# Substitutions in a nanobody against a gammaproteobacterial protein

The target was a predicted transcriptional regulator from Gammaproteobacteria.

Target sequence: MTTARIGVMPEHMIRRRMLAIAKGAYIPEPGEPKVWYASMKAASAVFSEENMNLLRIIDEKKPETVSELAELTGRAKSNLSVTLKNLEQKSLIRMVAGKGKAKKPVAMFTDVEIVISLAFERRFEALQVA

Starting nanobody binder, numbered sequentially along the chain: QVQLQESGGGLVQAGGSLRLSCAASGGFSNIQLVAWFRQAPGKAREFAAGIIVESGIKDYEDSVKGRFTISRDNAKNTMYLQMNSLKPEDTAVYYCAAHQLVWDEEKGDFDDEIYWGKGTQVTVSS

Co-folded model of the target and the binder:
Amino acid sequence: MTTARIGVMPEHMIRRRMLAIAKGAYIPEPGEPKVWYASMKAASAVFSEENMNLLRIIDEKKPETVSELAELTGRAKSNLSVTLKNLEQKSLIRMVAGKGKAKKPVAMFTDVEIVISLAFERRFEALQVA
Amino acid sequence: QVQLQESGGGLVQAGGSLRLSCAASGGFSNIQLVAWFRQAPGKAREFAAGIIVESGIKDYEDSVKGRFTISRDNAKNTMYLQMNSLKPEDTAVYYCAAHQLVWDEEKGDFDDEIYWGKGTQVTVSS
Repeated sequence: MTTARIGVMPEHMIRRRMLAIAKGAYIPEPGEPKVWYASMKAASAVFSEENMNLLRIIDEKKPETVSELAELTGRAKSNLSVTLKNLEQKSLIRMVAGKGKAKKPVAMFTDVEIVISLAFERRFEALQVA
Repeated sequence: QVQLQESGGGLVQAGGSLRLSCAASGGFSNIQLVAWFRQAPGKAREFAAGIIVESGIKDYEDSVKGRFTISRDNAKNTMYLQMNSLKPEDTAVYYCAAHQLVWDEEKGDFDDEIYWGKGTQVTVSS
């Protein structure tokens, strides 16, 4: 299972990086975090104990439907569906074809490294984005 | 994968206004940035305005700041560029663009992808 490297840096540096990529002025390096949060508080809200436990259950039990995951976790299916949509939007899971017509979650990772790096901050602060 | 289609371009006199639209369809997962770029005759394609999708924070190239306003209507999956106080220098083909993380099964990871619309012509007469 792949360990995700998740970056944390001030919002304006995240913005500079995204704009530079979009403009073709910056090409991310292999292994560089692709998902960045504006603060440790923002990151911890996403990588909560509850969300990480959910990812690990998905990876270990490999449910074929959201209903199966709901049974495994004891959560209402409707609340779980909202959570899974949010996790997909944040790149923590993928929703793929599963049993029948249903979609199933697949965990993108079960382990996380949080990167706070002055070297990346200096690199992104220096990007020419205008 | 997201698909983008611009509309709203045309001919307008200097000092006038236009509103461009960019309709999005297809797969919307992991879109990080939506933006307008423009390409004047004989020049490179340049950033004009953009929105960071998660935060809603907007950014503008200096030459359009105060005159152009980017916005989104999430219910319609449509981005807009309101262009006021247009100058002949604003004449260009305007493209909408999206930066999207797209899953690559061979790598087992996301790719950073930029998707472009086909463009819409804006011509500002003096």

Nothing was measured: all structures and effects on binding came from a model.

Mutant 1. The binder first received p.Asp59Glu + p.Ile114Met. Asp59, in CDR2, had formed a salt bridge with target Arg15 and touched target Leu19; Ile114, in CDR3, had rested against target Ile21 and Ala22. The pair was predicted to boost binding and became the baseline. Glu59 kept the same contacts, while Met114 retained only target Ala22. The longer acid may have reached the arginine more comfortably, but neither substitution was tested alone.

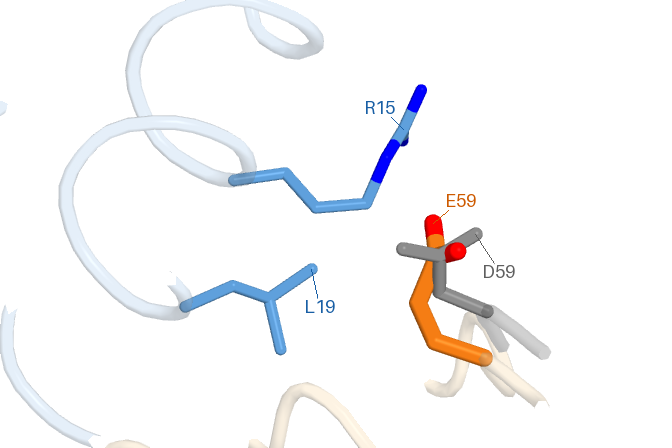
Binder p.Asp59Glu, with the old side chain gray, the new one orange, and target Arg15 and Leu19 blue. The close-ups each come from a single predicted structure, whose polar contacts are dashed; the description keeps to bonds found in a majority of the models.

Mutant 2. In p.Gln32Asn + p.Glu105Asp, two side chains were shortened: Gln32 (CDR1), which had touched target Met18, and Glu105 (CDR3), salt-bridged to target Arg94. Predicted binding was about the same, so the baseline stayed. Both contacts survived, suggesting some tolerance for length.

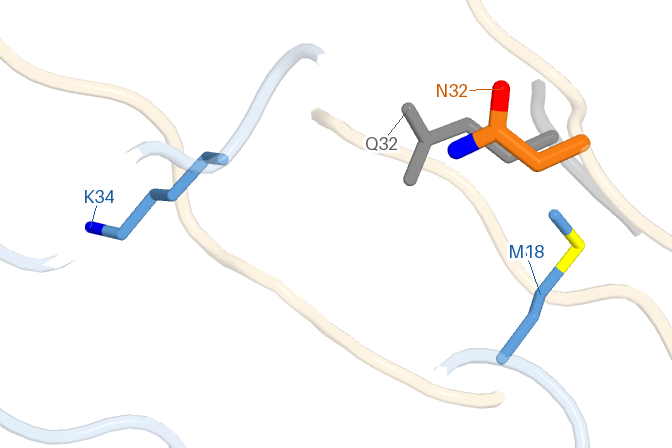
Binder p.Gln32Asn with target Met18 and Lys34.

Mutant 3. Next, p.Glu59Thr + p.Trp103Asp replaced the acid paired with target Arg15 and a CDR3 ring lying against target Arg94 and Met108. This mutant was predicted to bind worse and was dropped. Thr59 lost the salt bridge and its contact with target Leu19. Asp103 paired with target Arg94 but left Met108. The new charge pair probably could not repay those losses.

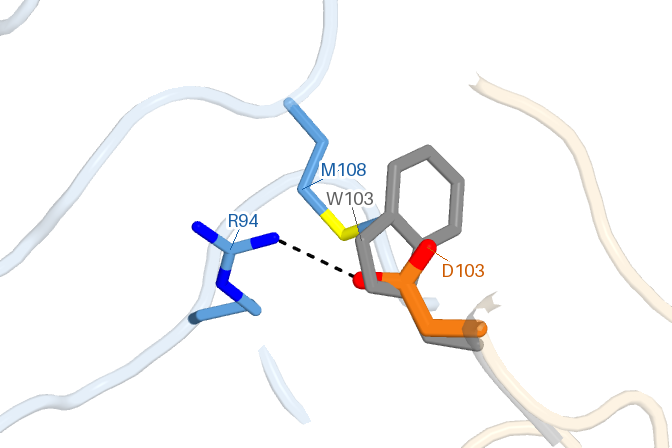
Binder p.Trp103Asp with target Arg94 and Met108.

Mutant 4. Before p.Asn30Gln + p.Leu101Phe, Asn30 (CDR1) had hydrogen-bonded to target Ser91, and Leu101 (CDR3) had leaned on target Lys34. The substitutions were predicted to destabilize the complex and were discarded. Gln30 shifted to target Gln89 and Lys90, and Phe101 to target Val35. Binder His99, Trp103 and Phe110 each lost a contact, although Trp103 found others, so the bulkier ring may have displaced CDR3.

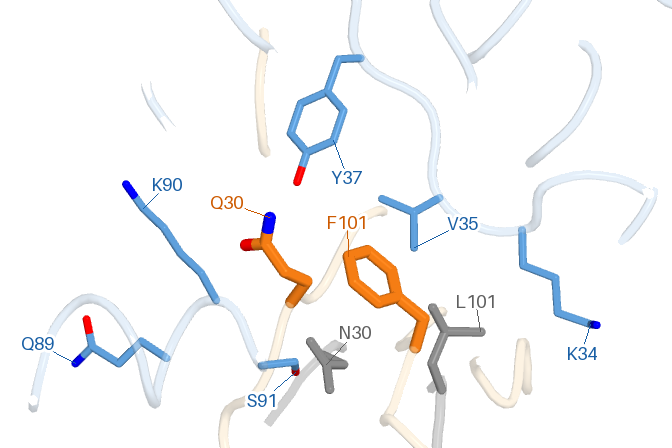
Binder p.Asn30Gln + p.Leu101Phe with target Lys34, Val35, Gln89, Lys90 and Ser91.

Mutant 5. The pair p.Ser29Arg + p.Asp109Trp altered Ser29 (CDR1), which had grazed target Glu88, and Asp109 (CDR3), salt-bridged to target Lys34. By the model, the mutant was less likely to bind, and the baseline stood. Arg29 formed a salt bridge with target Glu88, and Trp109 met target Ala4 and Phe109. These gains perhaps failed to offset disturbance around target Lys34, which lost its hydrogen bond to the backbone of binder Phe110.

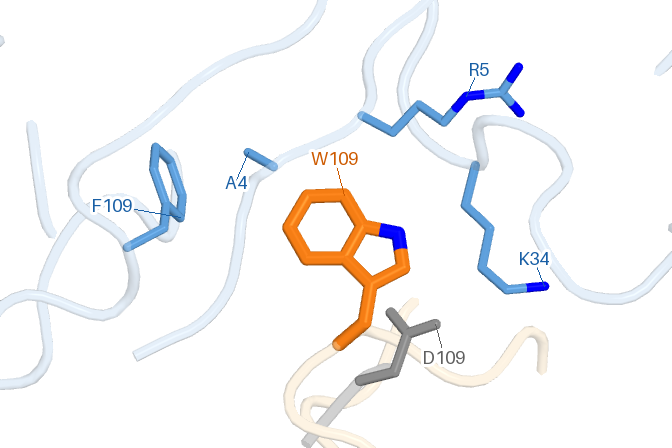
Binder p.Asp109Trp with target Ala4, Lys34 and Phe109.

Mutant 6. With p.Leu33Tyr + p.Asp112Trp, aromatics replaced Leu33 (CDR1), which had sat against target Met18 and Leu19, and Asp112 (CDR3), which had brushed target Arg17, Ile21 and Pro28. The pair was predicted to diminish binding sharply and was dropped. No reliable arrangement of the complex emerged, so crowding by the rings was only a guess.

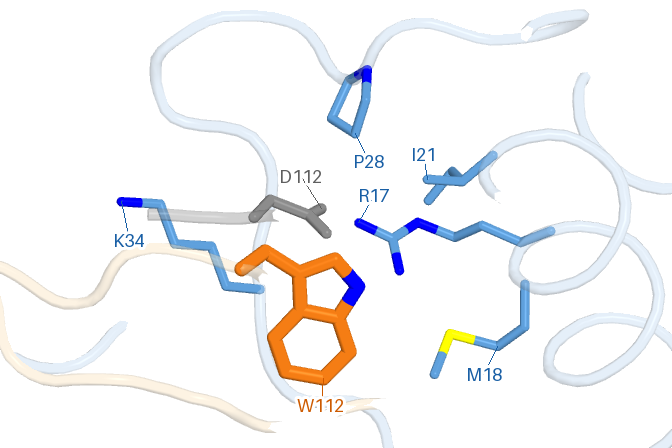
Binder p.Asp112Trp with target Arg17, Ile21 and Pro28.

Mutant 7. In p.Ser29Arg + p.Ile52Asp, the serine near target Glu88 changed alongside Ile52 (CDR2), which had contacted target Arg15 and Met18. The mutant was predicted to bind worse and was set aside. Arg29 again paired with target Glu88, while Asp52 left target Met18 and lay near target Glu11. Repulsion between the acids and lost nonpolar contact were plausible causes.

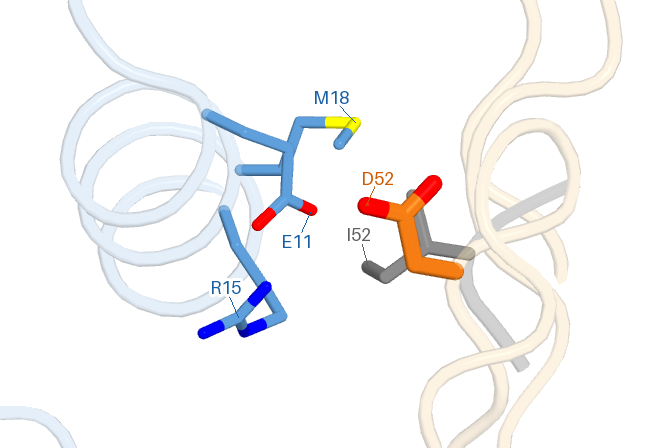
Binder p.Ile52Asp with target Glu11, Arg15 and Met18.

Mutant 8. The substitutions p.Leu33Pro + p.Asp112Ser removed the leucine on target Met18 and Leu19 and the aspartate skimming target Arg17, Ile21 and Pro28. They were predicted to destabilize the complex greatly and were not kept. The model could not place the binder with confidence. Since these smaller residues fared like the aromatics, losing the original side chains may have mattered more than bulk.

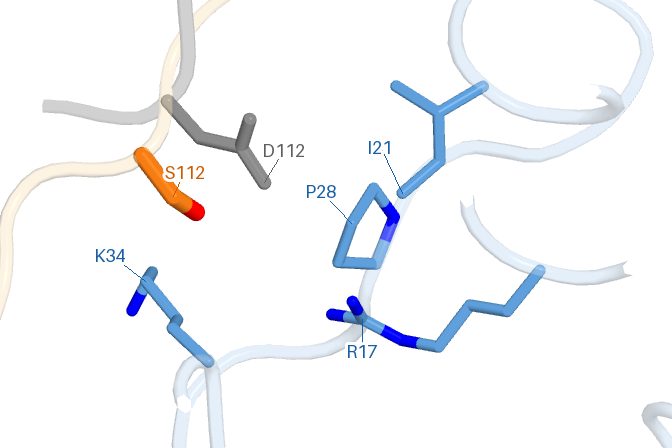
Binder p.Asp112Ser with target Arg17, Ile21 and Pro28.

Mutant 9. Then p.Glu59Tyr + p.Leu101Lys changed the glutamate on target Arg15 and Leu19 and the leucine on target Lys34. The model rated this mutant less likely to bind, leaving the baseline in place. Tyr59 exchanged the salt bridge to target Arg15 for a hydrogen bond. Lys101 moved to target Val35, and CDR3 contacts shifted much as in mutant 4, suggesting that leucine helped seat the loop.

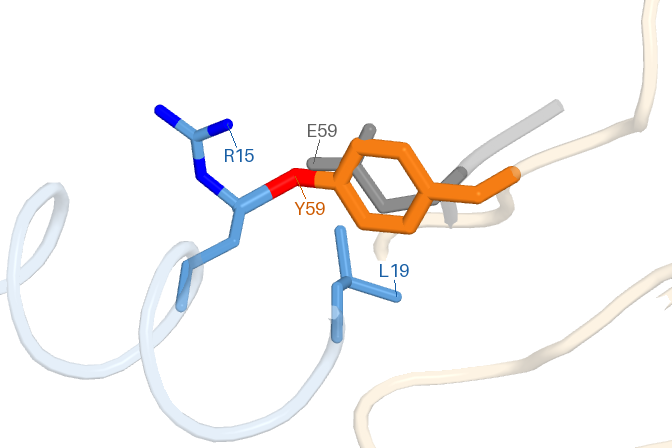
Binder p.Glu59Tyr with target Arg15 and Leu19.

Mutant 10. Before p.Gln32Leu + p.Ile57Thr, Gln32 had touched target Met18, and Ile57 (CDR2) target Arg15. Predicted binding hardly moved, and neither substitution was adopted. Leu32 only grazed its partner, while Thr57 kept its contact. Binder Asp112 took over the salt bridge to target Lys34 from binder Asp109, possibly an even trade.

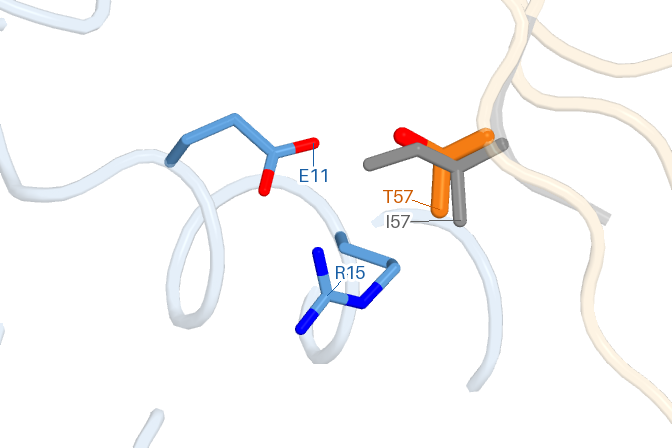
Binder p.Ile57Thr with target Glu11 and Arg15.

Mutant 11. Within CDR3, p.Asp109Gly + p.Phe110Leu removed the acid paired with target Lys34 and a ring resting on target Ser91 and Met108. The complex was predicted to be about as stable, so the baseline remained. Gly109 made no lasting contact, but Leu110 touched both of the ring's partners. Binder Asp112 again paired with the lysine, which probably made Asp109 dispensable.

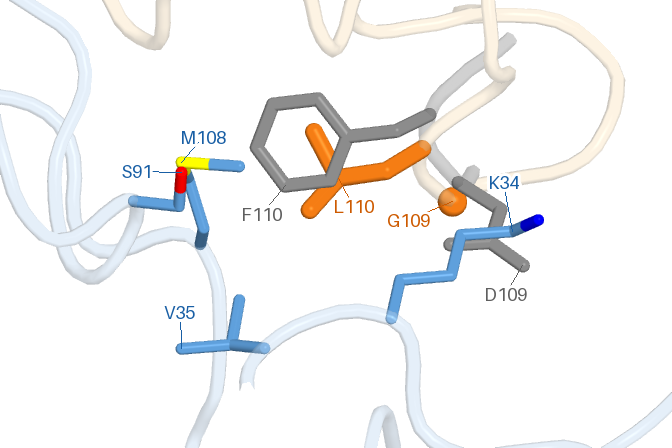
Binder p.Asp109Gly + p.Phe110Leu with target Lys34, Ser91 and Met108.

Mutant 12. The pair p.Leu101Glu + p.Trp103Arg put charges where Leu101 had met target Lys34 and Trp103 had met target Arg94 and Met108. The mutant was predicted to bind far worse and was discarded. No dependable structure showed why. Lost hydrophobic surface, or an arginine facing target Arg94, could have contributed.

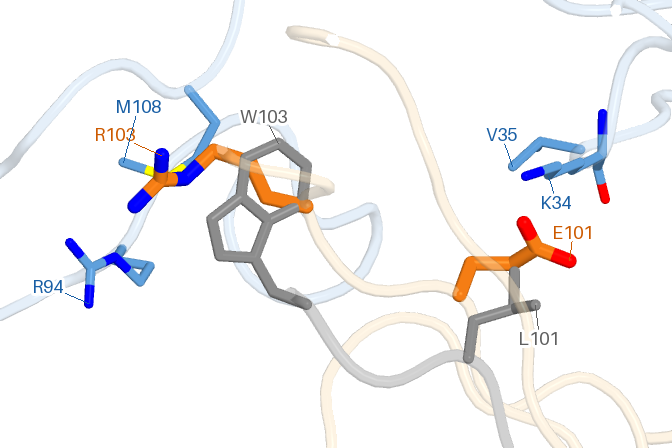
Binder p.Leu101Glu + p.Trp103Arg with target Lys34, Arg94 and Met108.

Mutant 13. In CDR1, p.Asn30Arg + p.Gln32Leu replaced the asparagine hydrogen-bonded to target Ser91 and the glutamine against target Met18. Together they were predicted to stabilize the complex, and both joined the baseline. Arg30 reached target Val35, Leu32 lay against target Met18, and binder Phe110 gained contact with target Lys34 and Val35. Added nonpolar packing was a likely reason. Leu32 had brought no gain in mutant 10, which hinted at a role for Arg30 without isolating it.

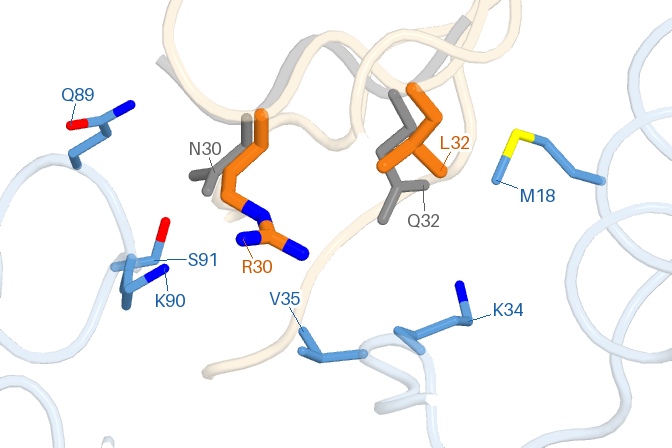
Binder p.Asn30Arg + p.Gln32Leu with target Met18, Val35 and Ser91.

Mutant 14. Next, p.His99Ile + p.Asp112Met changed two CDR3 residues touching target Ile21; Asp112 also held the salt bridge to target Lys34. The pair was predicted to diminish binding and was dropped. Ile99 contacted target Met18, Ile21 and Ala22, and Met112 touched target Ile21 and Lys34, but binder Arg30, Leu33 and Phe110 each lost a contact. Extra hydrophobicity apparently did not compensate for a disturbed fit.

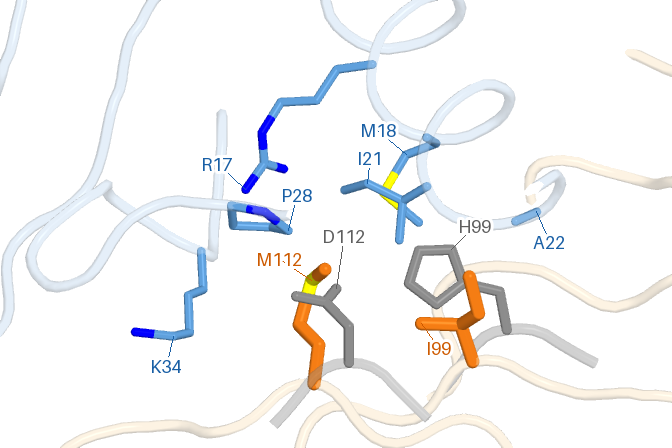
Binder p.His99Ile + p.Asp112Met with target Met18, Ile21, Ala22 and Lys34.

Mutant 15. In CDR2, p.Ile52Thr + p.Ile57Thr replaced two isoleucines against target Arg15, the first also touching target Met18. This mutant was predicted to bind better and became the baseline. The threonines preserved those contacts, while new hydrogen bonds joined binder Ser55 to target Glu11 and binder His99 to the backbone of target Met18. Small, polar and uncharged, threonine may have suited this charged patch without the repulsion suspected for Asp52.

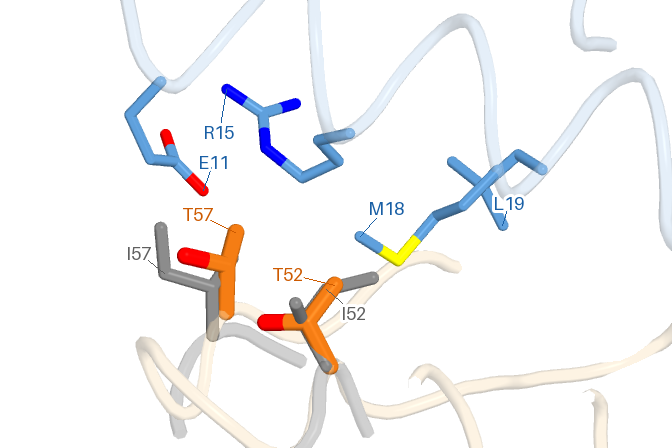
Binder p.Ile52Thr + p.Ile57Thr with target Glu11, Arg15 and Met18.

Mutant 16. Before p.Asp112Gln + p.Met114Val, Asp112 had engaged target Ile21 and Lys34, and Met114 target Ala22. By the model, the mutant was far less likely to bind, and it was set aside. Gln112 touched only the lysine, without a salt bridge, while Val114 kept its contact. Binder Arg30 and Phe110 lost hydrogen bonds, suggesting that the disruption spread.

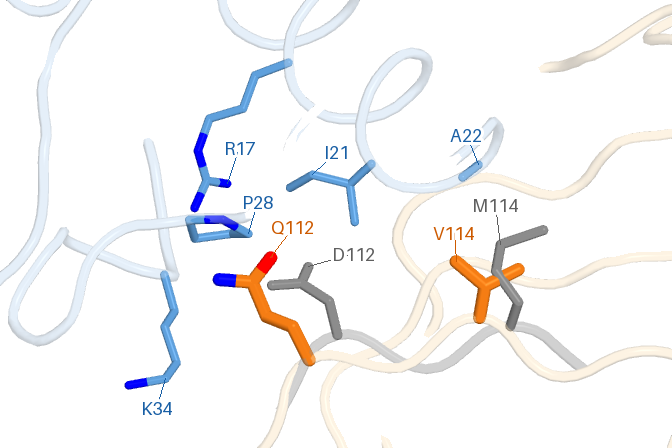
Binder p.Asp112Gln + p.Met114Val with target Ile21, Ala22 and Lys34.

Mutant 17. The pair p.Phe110Tyr + p.Met114Val altered the ring against target Lys34, Val35, Ser91 and Met108 and the methionine on target Ala22. Predicted binding was essentially unchanged, and the baseline held. Tyr110 hydrogen-bonded to the backbone of target Ser91, and Val114 touched target Ile21 and Ala22. Tolerance of valine here pointed to Gln112 as the likelier problem in mutant 16. However, binder Asp112 lost its salt bridge here too, so that bond alone could not explain the difference.

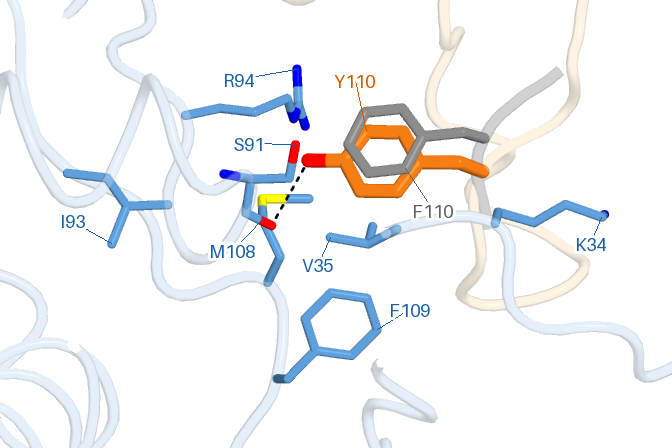
Binder p.Phe110Tyr with target Lys34, Val35, Ser91 and Met108.

The best design overall was mutant 15, carrying p.Asn30Arg + p.Gln32Leu + p.Ile52Thr + p.Ile57Thr + p.Asp59Glu + p.Ile114Met. It was predicted to bind far better than the starting nanobody, with a confidently modelled interface.

Final sequence: QVQLQESGGGLVQAGGSLRLSCAASGGFSRILLVAWFRQAPGKAREFAAGITVESGTKEYEDSVKGRFTISRDNAKNTMYLQMNSLKPEDTAVYYCAAHQLVWDEEKGDFDDEMYWGKGTQVTVSS

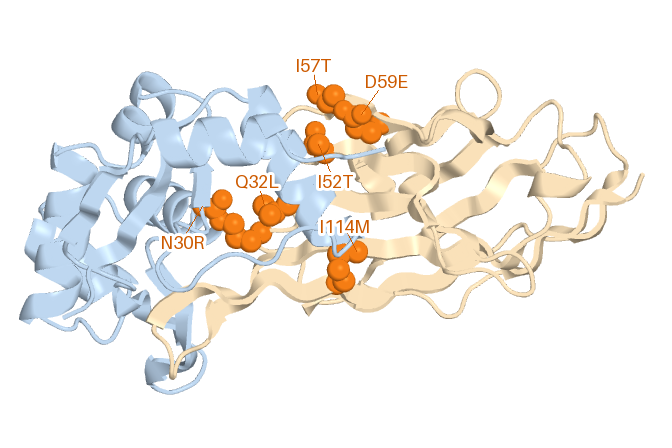
The whole final complex, with the target pale blue, the binder pale orange, and side chains differing from the start as orange spheres.

Along the target's helical face from Glu11 to Lys23, the predictions favored nonpolar contact bordered by polar partners. Binder Leu32, Leu33 and framework Phe47 covered target Met18 and Leu19, and a hydrophobic residue at binder position 114 met target Ala22. Around target Arg15, they favored binder Glu59 with small, neutral Thr52 and Thr57. Elsewhere they favored a long binder Arg30 reaching target Val35 and Ser91, and a CDR3 that kept His99, hydrophobic Leu101 and Trp103, an aromatic or leucine at 110, and acids at 105 and 112 facing target Arg94 and Lys34.

The predictions disfavored an acid at binder position 52, charges at 101 or 103, removing the acid at 59, and replacing Leu33, Leu101 or Asp112. Because substitutions always came in pairs, each of these preferences remained an inference.